# Reviewing a nanobody against a helical site on cobalt-precorrin-5B methyltransferase

A lone aspartate, carried on a loop, stands out in a site made mostly of helices rich in alanine and leucine. The target is cobalt-precorrin-5B (C(1))-methyltransferase from a Gammaproteobacteria bacterium, possibly one domain of it, and the binder is a nanobody. Every structure and every shift in binding described here comes from computation, not experiment.

Target sequence: MPIPRLSLVGGFGKISKLAAGHLDLHSRHSRVDLPLLAVEAAALGADAILQEAMRAANTSQQALALAHAAGLPLGERICMMARDQALTIVPPAVTVEVWAIDREGQPVGYAGFAHGIVKLNHEGNNDGDE

Starting nanobody: DVQLQASGGGSVQAGGSLRLSCVASQNISDFLIMGWYRQVPGSQRERVALIVNENPFYAGSVEGRFTISRDNAKNSIYLQMNNLKPEDSAVYYCRADDGDGYWGQGTQVTVSS

A model of the two together, with the target as the first chain:
């Protein structure tokens, strides 16, 4: 029996919402948590100027560009966090990878396939919303 | 292939002013993020000011004294430095970013007490 694989591909904004634990990815009124992005950038080495600029950003793509311009691997960090969230939902047998893309479809972050906590007799739900 | 040329450094007395210029070889409207950095010997280069589109951001040590600006028609960014202090003495570098980062050559600023 093949081991199921789940590939999550989404715009950085949607991936960021998943990384923050917000499972309502369809809300047009929820904002990306820019303070969370600034906190994660700080953990990666962002100084106070960069953190303030990220909090003042209009979009998650702008905040990401600021971090990447400083050489901080925020896209990869956010994809790892989103993968960890997805692994709490999927059955333990499912492996998950996460790709974040920009508005032009270019990769801006990646977290490779990983397993969740081992559990027996479970269900998977693959709902791709891009 | 992107060249940034920084100039305008010099020696001034404390309380004086200088204006640094950075001229780019390509249209600066292509850069979302531009900024000024400074370095003293034996220390790491530190960020002094950023301009993100039209929004400026400053290190706390220079806020209220320094002003970053851009002039797309002259293909340049500037750092107006007022009320200079001896601790502002450093080599100043400009940077532009379009997904790849580009650095200008440094220009020396020396502030004497």
């Amino acid at each position: 029996m093949p081991i199921p694989r789940l590939s999550l591909v989404g715009g950085f904004g949607k991936i960021s919402k998943l990384a923050a634990g917000h499972l309502d990815l369809h809300s047009r009124h929820s904002r990306v948590d820019l303070p969370l992005l600034a906190v994660e950038a700080a953990a990666l080495g962002a100084d106070a100027i960069l953190q303030e600029a990220m909090r003042a950003a209009n979009t998650s793509q702008q905040a990401l560009a600021l971090a990447h311009a400083a050489g901080l691997p925020l896209g990869e960090r956010i994809c790892m966090m989103a993968r960890d969230q997805a692994l709490t939902i999927v059955p333990p047998a499912v492996t998950v990878e996460v790709w974040a893309i920009d508005r032009e479809g270019q990769p801006v972050g990646y977290a490779g396939f990983a397993h969740g906590i081992v559990k027996l007799n479970h269900e998977g739900n693959n709902d791709g919303d891009e | 292939d992107v060249q940034l040329q920084a100039s305008g450094g010099g020696s001034v007395q404390a309380g004086g002013s200088l204006r640094l210029s950075c001229v780019a070889s390509q249209n600066i409207s292509d850069f979302l993020i531009m900024g000024w950095y400074r370095q003293v010997p034996g220390s790491q280069r530190e960020r002094v000011a950023l301009i993100v589109n039209e929004n400026p951001f400053y290190a706390g040590s220079v806020e209220g004294r320094f002003t970053i600006s851009r002039d797309n028609a002259k293909n340049s960014i500037y750092l107006q430095m007022n009320n200079l202090k001896p601790e502002d003495s450093a080599v100043y570098y400009c940077r532009a970013d379009d997904g790849d980062g580009y650095w200008g050559q440094g220009t020396q600023v020396t502030v004497s007490s």

Numbering runs sequentially along each chain, without an antibody scheme. Each variant is compared with the parent sequence, meaning the best design up to that point.

At the outset, the binder's framework Arg47 forms a salt bridge with target Asp47. Binder Leu50 and Ala59 lie against target Ile49, and binder Phe57 covers target Glu52, Ala53 and Ala56. Further along, the binder's Ile33, Val52, Arg95 and Asp97 meet the target helix running from Gln62 to Ala69.

## 1. Binder positions 52 and 97

Replacing valine 52 with alanine and aspartate 97 with glutamate is predicted to boost binding greatly. In CDR2, Val52 rested on target Gln62 and Leu66, whereas alanine only grazes Leu66. In CDR3, close contact with target Ala69 gives way to a light touch on Ala69 and Ala70, and binder Arg95 loses its hydrogen bond to the Ala69 backbone. Meanwhile, binder Leu32 gains target Ala65, Leu66 and Ala69, suggesting that CDR1 settles closer to the helix. Neither replacement can be credited alone, and both enter the parent sequence.

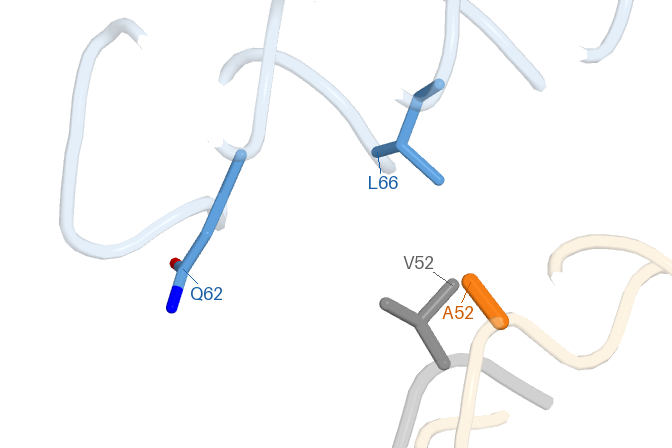
Valine 52 to alanine beside target Gln62 and Leu66, with the old side chain gray, the new one orange and target residues blue. The close-ups each come from a single predicted structure, whose polar contacts are dashed; only those that persist from model to model count as bonds in the text.

## 2. Binder position 50

For leucine 50 to phenylalanine, the predicted effect is strongly negative. The CDR2 leucine nestles against target Ile49 and Leu50, but the variant cannot be placed on the target reliably. A rigid ring may fit this aliphatic patch poorly, and the parent sequence stands.

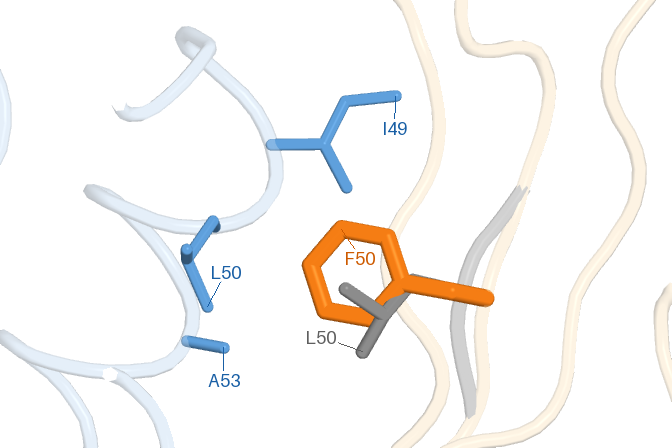
Leucine 50 to phenylalanine, laid onto the parent's pose near target Ile49, Leu50 and Ala53.

## 3. Binder positions 32, 50, 57 and 100

Combining leucine 32 to glycine, leucine 50 to lysine, phenylalanine 57 to tyrosine and aspartate 100 to methionine is predicted to impair binding severely. No dependable complex emerges. Glycine removes a side chain that spanned target Ala65, Leu66 and Ala69, lysine brings charge to a hydrophobic patch, and tyrosine adds a hydroxyl to the ring covering target Ala53. Binder Asp100 only skimmed target Ala69. The blame cannot be apportioned, and none is kept.

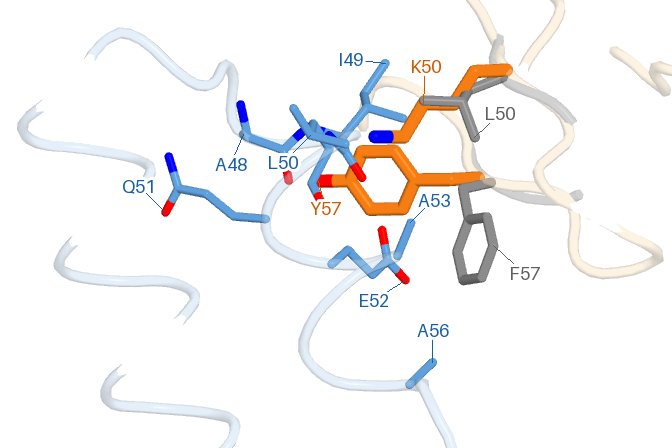
Phenylalanine 57 to tyrosine and leucine 50 to lysine, laid onto the parent's pose near target Ile49, Leu50, Glu52, Ala53 and Ala56.

## 4. Binder positions 32, 33, 50 and 57

With leucine 32 to valine, isoleucine 33 to valine, leucine 50 to tyrosine and phenylalanine 57 to leucine, predicted binding is sharply reduced. The binder's placement is again uncertain. The shorter CDR1 side chains may cover less of target Leu66 and Ala69, and leucine offers less surface than the Phe57 ring. An aromatic residue at binder position 50 could also suffice, as variant 2 suggests. All four are discarded.

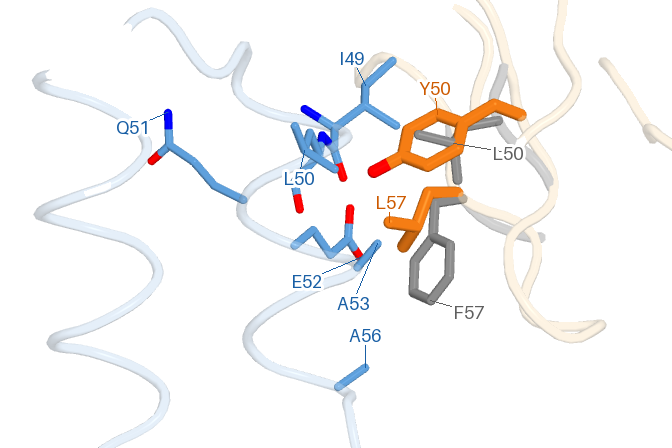
Leucine 50 to tyrosine and phenylalanine 57 to leucine, laid onto the parent's pose near target Ile49, Leu50, Glu52, Ala53 and Ala56.

## 5. Binder positions 98 and 99

Changing aspartate 98 to tyrosine and glycine 99 to aspartate is predicted to be highly deleterious. In the parent sequence, Gly99 makes a backbone-to-backbone hydrogen bond with target Ala69, which Asp98 merely brushes. That bond shifts to Tyr98, while Asp99 has no lasting contact. Glycine may permit a CDR3 shape that other residues resist, though the pair is not separated. The parent sequence stays.

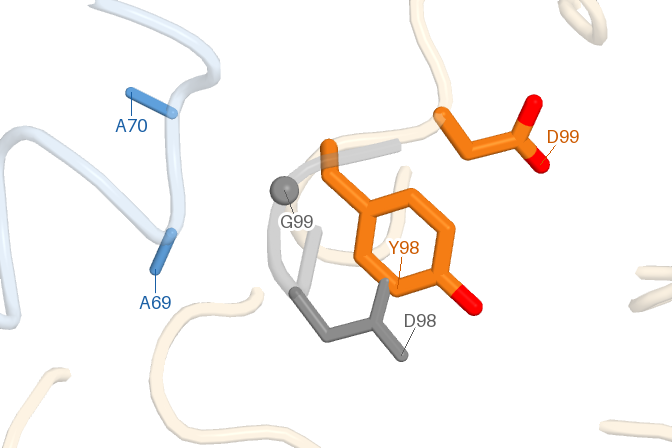
Aspartate 98 to tyrosine and glycine 99 to aspartate near target Ala69 and Ala70, with the old binder laid onto the new pose.

## 6. Binder position 57

Phenylalanine 57 to glutamate is predicted to diminish binding drastically. The ring lay across target Glu52, Ala53 and Ala56, and without it no convincing arrangement is found. Glutamate probably both sacrifices hydrophobic cover and repels target Glu52, so phenylalanine is retained.

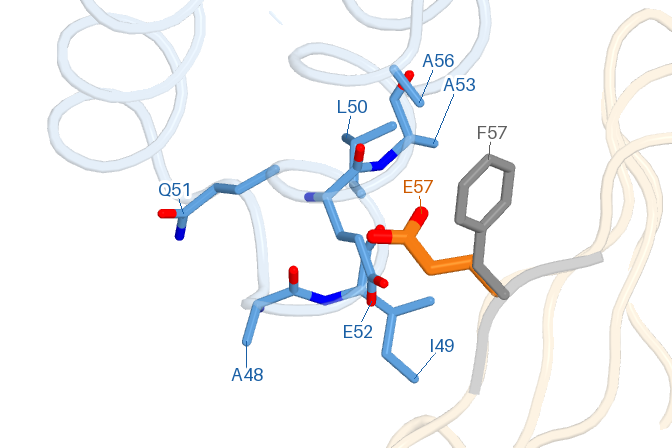
Phenylalanine 57 to glutamate, laid onto the parent's pose near target Ile49, Glu52, Ala53 and Ala56.

## 7. Binder position 97

The predicted effect of glutamate 97 to methionine is strongly negative. The variant has no trustworthy binding geometry, although the glutamate made only glancing contact with target Ala69 and Ala70. Those contacts do not explain the loss, but an acidic residue might help shape CDR3. Glutamate stays.

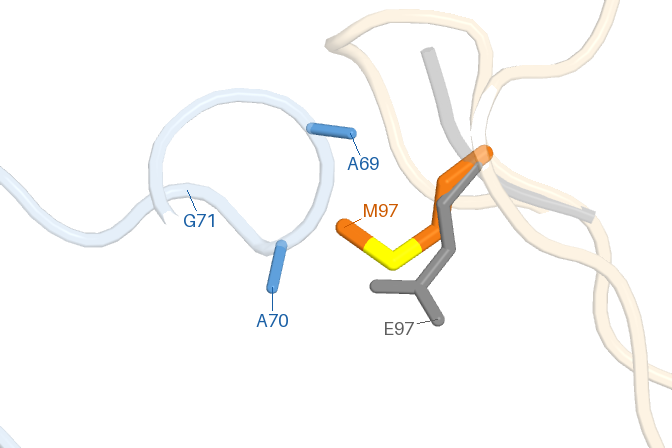
Glutamate 97 to methionine, laid onto the parent's pose near target Ala69, Ala70 and Gly71.

## 8. Binder positions 50 and 99

After leucine 50 to methionine and glycine 99 to valine, predicted binding is reduced. Methionine keeps target Ile49 but loses target Leu50, and valine gives up the backbone hydrogen bond to target Ala69. Either loss could matter, and neither replacement is carried forward.

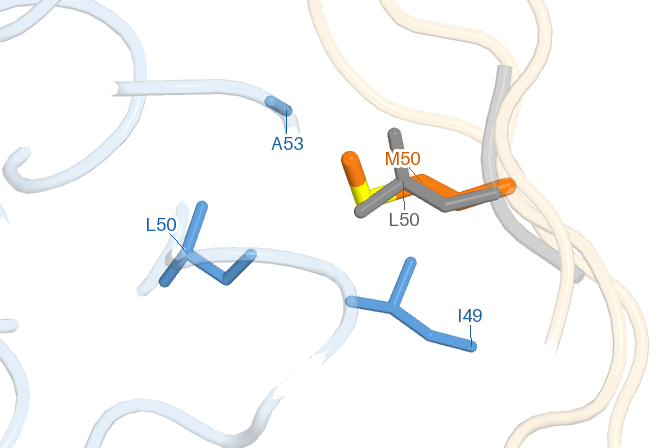
Leucine 50 to methionine beside target Ile49, Leu50 and Ala53.

## 9. Binder position 32

Leucine 32 to isoleucine is predicted to improve binding. Leucine touched target Ala65, Leu66 and Ala69, while isoleucine here rests on Ala69 alone, so the contacts do not account for the gain. Isoleucine joins the parent sequence.

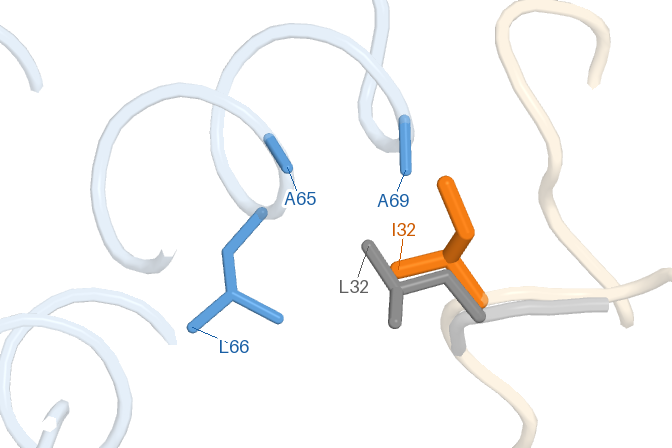
Leucine 32 to isoleucine beside target Ala65, Leu66 and Ala69.

## 10. Binder positions 53 to 56

Together, asparagine 53 to phenylalanine, glutamate 54 to glycine, asparagine 55 to lysine and proline 56 to alanine are predicted to be beneficial. None of the old CDR2 residues held a steady contact. Now Phe53 lies against target Gln62, Ala65 and Leu66, and Lys55 hydrogen-bonds to target Asn58 and the backbone of target Ala56. Binder Gly54 and Ala56 stay clear. The added hydrophobic and polar contacts plausibly explain the gain, though no replacement is isolated. All four pass into the parent sequence, where binder Ile32 also reaches target Ala65.

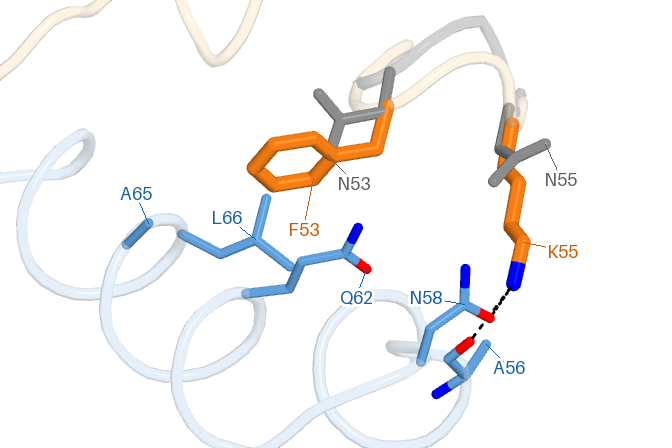
Asparagine 53 to phenylalanine and asparagine 55 to lysine beside target Ala56, Asn58, Gln62, Ala65 and Leu66.

## 11. Binder position 54

Glycine 54 to aspartate is predicted to be neutral. Neither residue engages the target consistently, which probably explains the tolerance. Glycine remains.

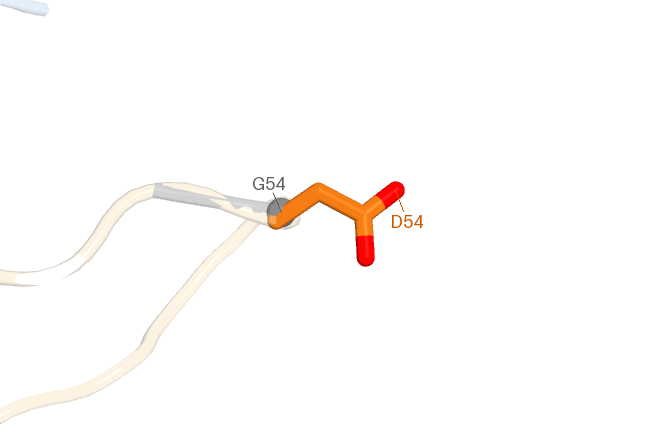
Glycine 54 to aspartate, with no target residue near enough to be drawn.

## 12. Binder positions 33 and 52

Isoleucine 33 to leucine with alanine 52 to phenylalanine is predicted to impair binding greatly. Leucine keeps target Leu66 and Ala69 and adds Ala70. Phe52 spreads over target Gln62, Ala65 and Leu66, where alanine hardly reached, while binder Phe53 loses Leu66. The neighboring rings may compete for one surface, although the leucine could contribute. Both replacements are dropped.

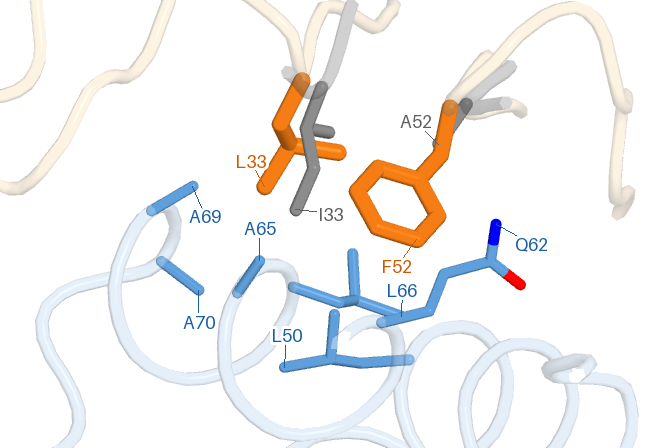
Isoleucine 33 to leucine and alanine 52 to phenylalanine beside target Gln62, Ala65, Leu66, Ala69 and Ala70.

## 13. Binder positions 32, 53, 97 and 99

For isoleucine 32 to histidine, phenylalanine 53 to leucine, glutamate 97 to aspartate and glycine 99 to valine, the predicted effect is negative. Histidine loses target Ala65, and leucine trades Ala65 for target Ala57. Asp97 sits closer against target Ala69, whose backbone hydrogen bond moves from binder position 99 to Asp98. Binder Lys55 loses both hydrogen bonds, and Ile33 slides from target Leu66 toward Ala70. The interface appears to rearrange, with no single cause identifiable, and the parent sequence is kept.

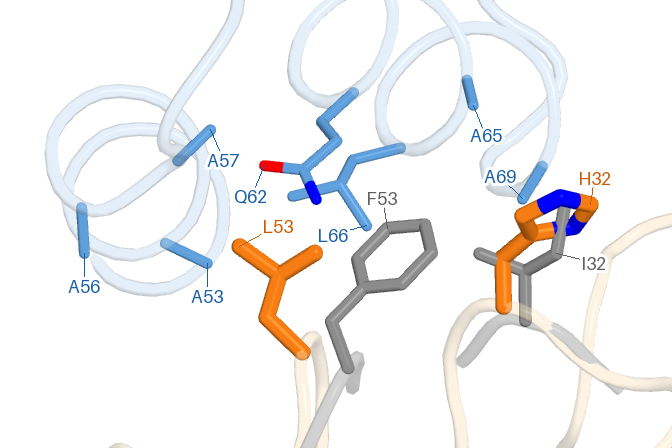
Phenylalanine 53 to leucine and isoleucine 32 to histidine beside target Ala57, Gln62, Ala65, Leu66 and Ala69.

## 14. Binder positions 32, 33, 98 and 100

Predicted binding is much reduced by isoleucine 32 to phenylalanine, isoleucine 33 to tyrosine, aspartate 98 to serine and aspartate 100 to isoleucine. The rings keep their predecessors' partners among target Ala65, Leu66 and Ala69, while both CDR3 positions lose their faint touch on Ala69. Binder Arg95 regains its hydrogen bond, but binder Leu50 loses target Leu50, Lys55 loses target Asn58, and Arg47 sits less snugly against target Asp47. A bulkier CDR1 may tilt the binder. None of the four is adopted.

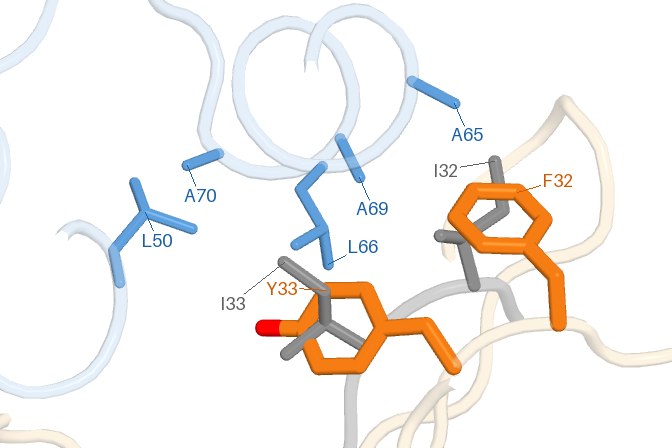
Isoleucine 33 to tyrosine and isoleucine 32 to phenylalanine beside target Leu50, Ala65, Leu66, Ala69 and Ala70.

## 15. Binder positions 32 and 98

With isoleucine 32 to leucine and aspartate 98 to asparagine, predicted binding is essentially unchanged. Leucine adds target Leu66 to Ala65 and Ala69, and asparagine grazes Ala69 as aspartate did. Isoleucine's earlier advantage may depend on context or be offset by the asparagine. The parent sequence stands.

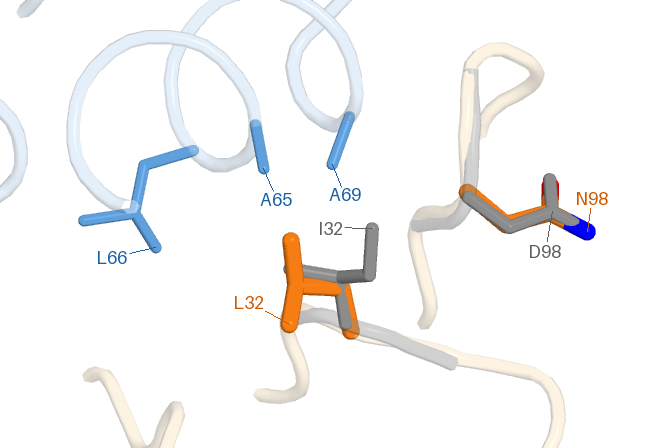
Isoleucine 32 to leucine and aspartate 98 to asparagine beside target Ala65, Leu66 and Ala69.

## What this target wants

The best design is variant 10, which also carries the replacements from variants 1 and 9. Its interface is modelled with confidence, and its predicted binding is far better than that of the starting nanobody.

Final sequence: DVQLQASGGGSVQAGGSLRLSCVASQNISDFIIMGWYRQVPGSQRERVALIAFGKAFYAGSVEGRFTISRDNAKNSIYLQMNNLKPEDSAVYYCRAEDGDGYWGQGTQVTVSS

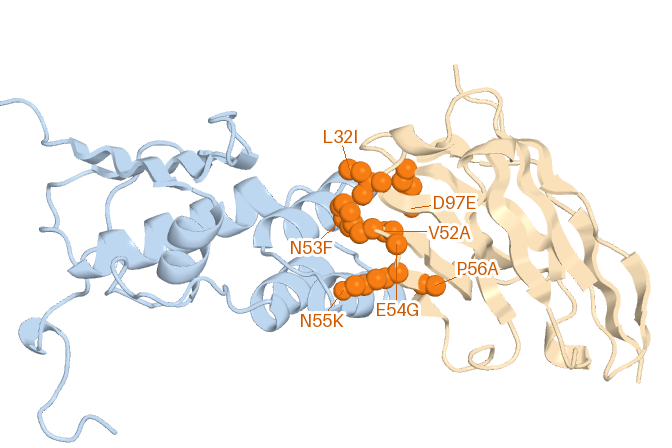
The final complex, with the target pale blue, the binder pale orange and side chains that differ from the start shown as orange spheres.

The predictions favor well-fitted hydrophobic side chains over the target's helices. On the binder, that means leucine at 50 against target Ile49 and Leu50, and phenylalanine at 57 across target Glu52, Ala53 and Ala56. These two have support from single replacements. Over the target stretch from Gln62 to Ala69, the favored binder combination is isoleucine or leucine at 32, isoleucine at 33, and a small residue at 52 beside phenylalanine at 53.

Polar contacts border this core. Binder Arg47, never varied, pairs with target Asp47, Lys55 reaches target Asn58 and the Ala56 backbone, and Gly99 bonds to the target Ala69 backbone. Glutamate is favored over methionine at binder position 97, while position 54 accepts glycine or aspartate.

The predictions argue against an aromatic residue at binder position 50 or an acid at 57. On evidence from combined replacements only, they also discourage rings at 32, 33 and 52, and any side chain in place of Gly99.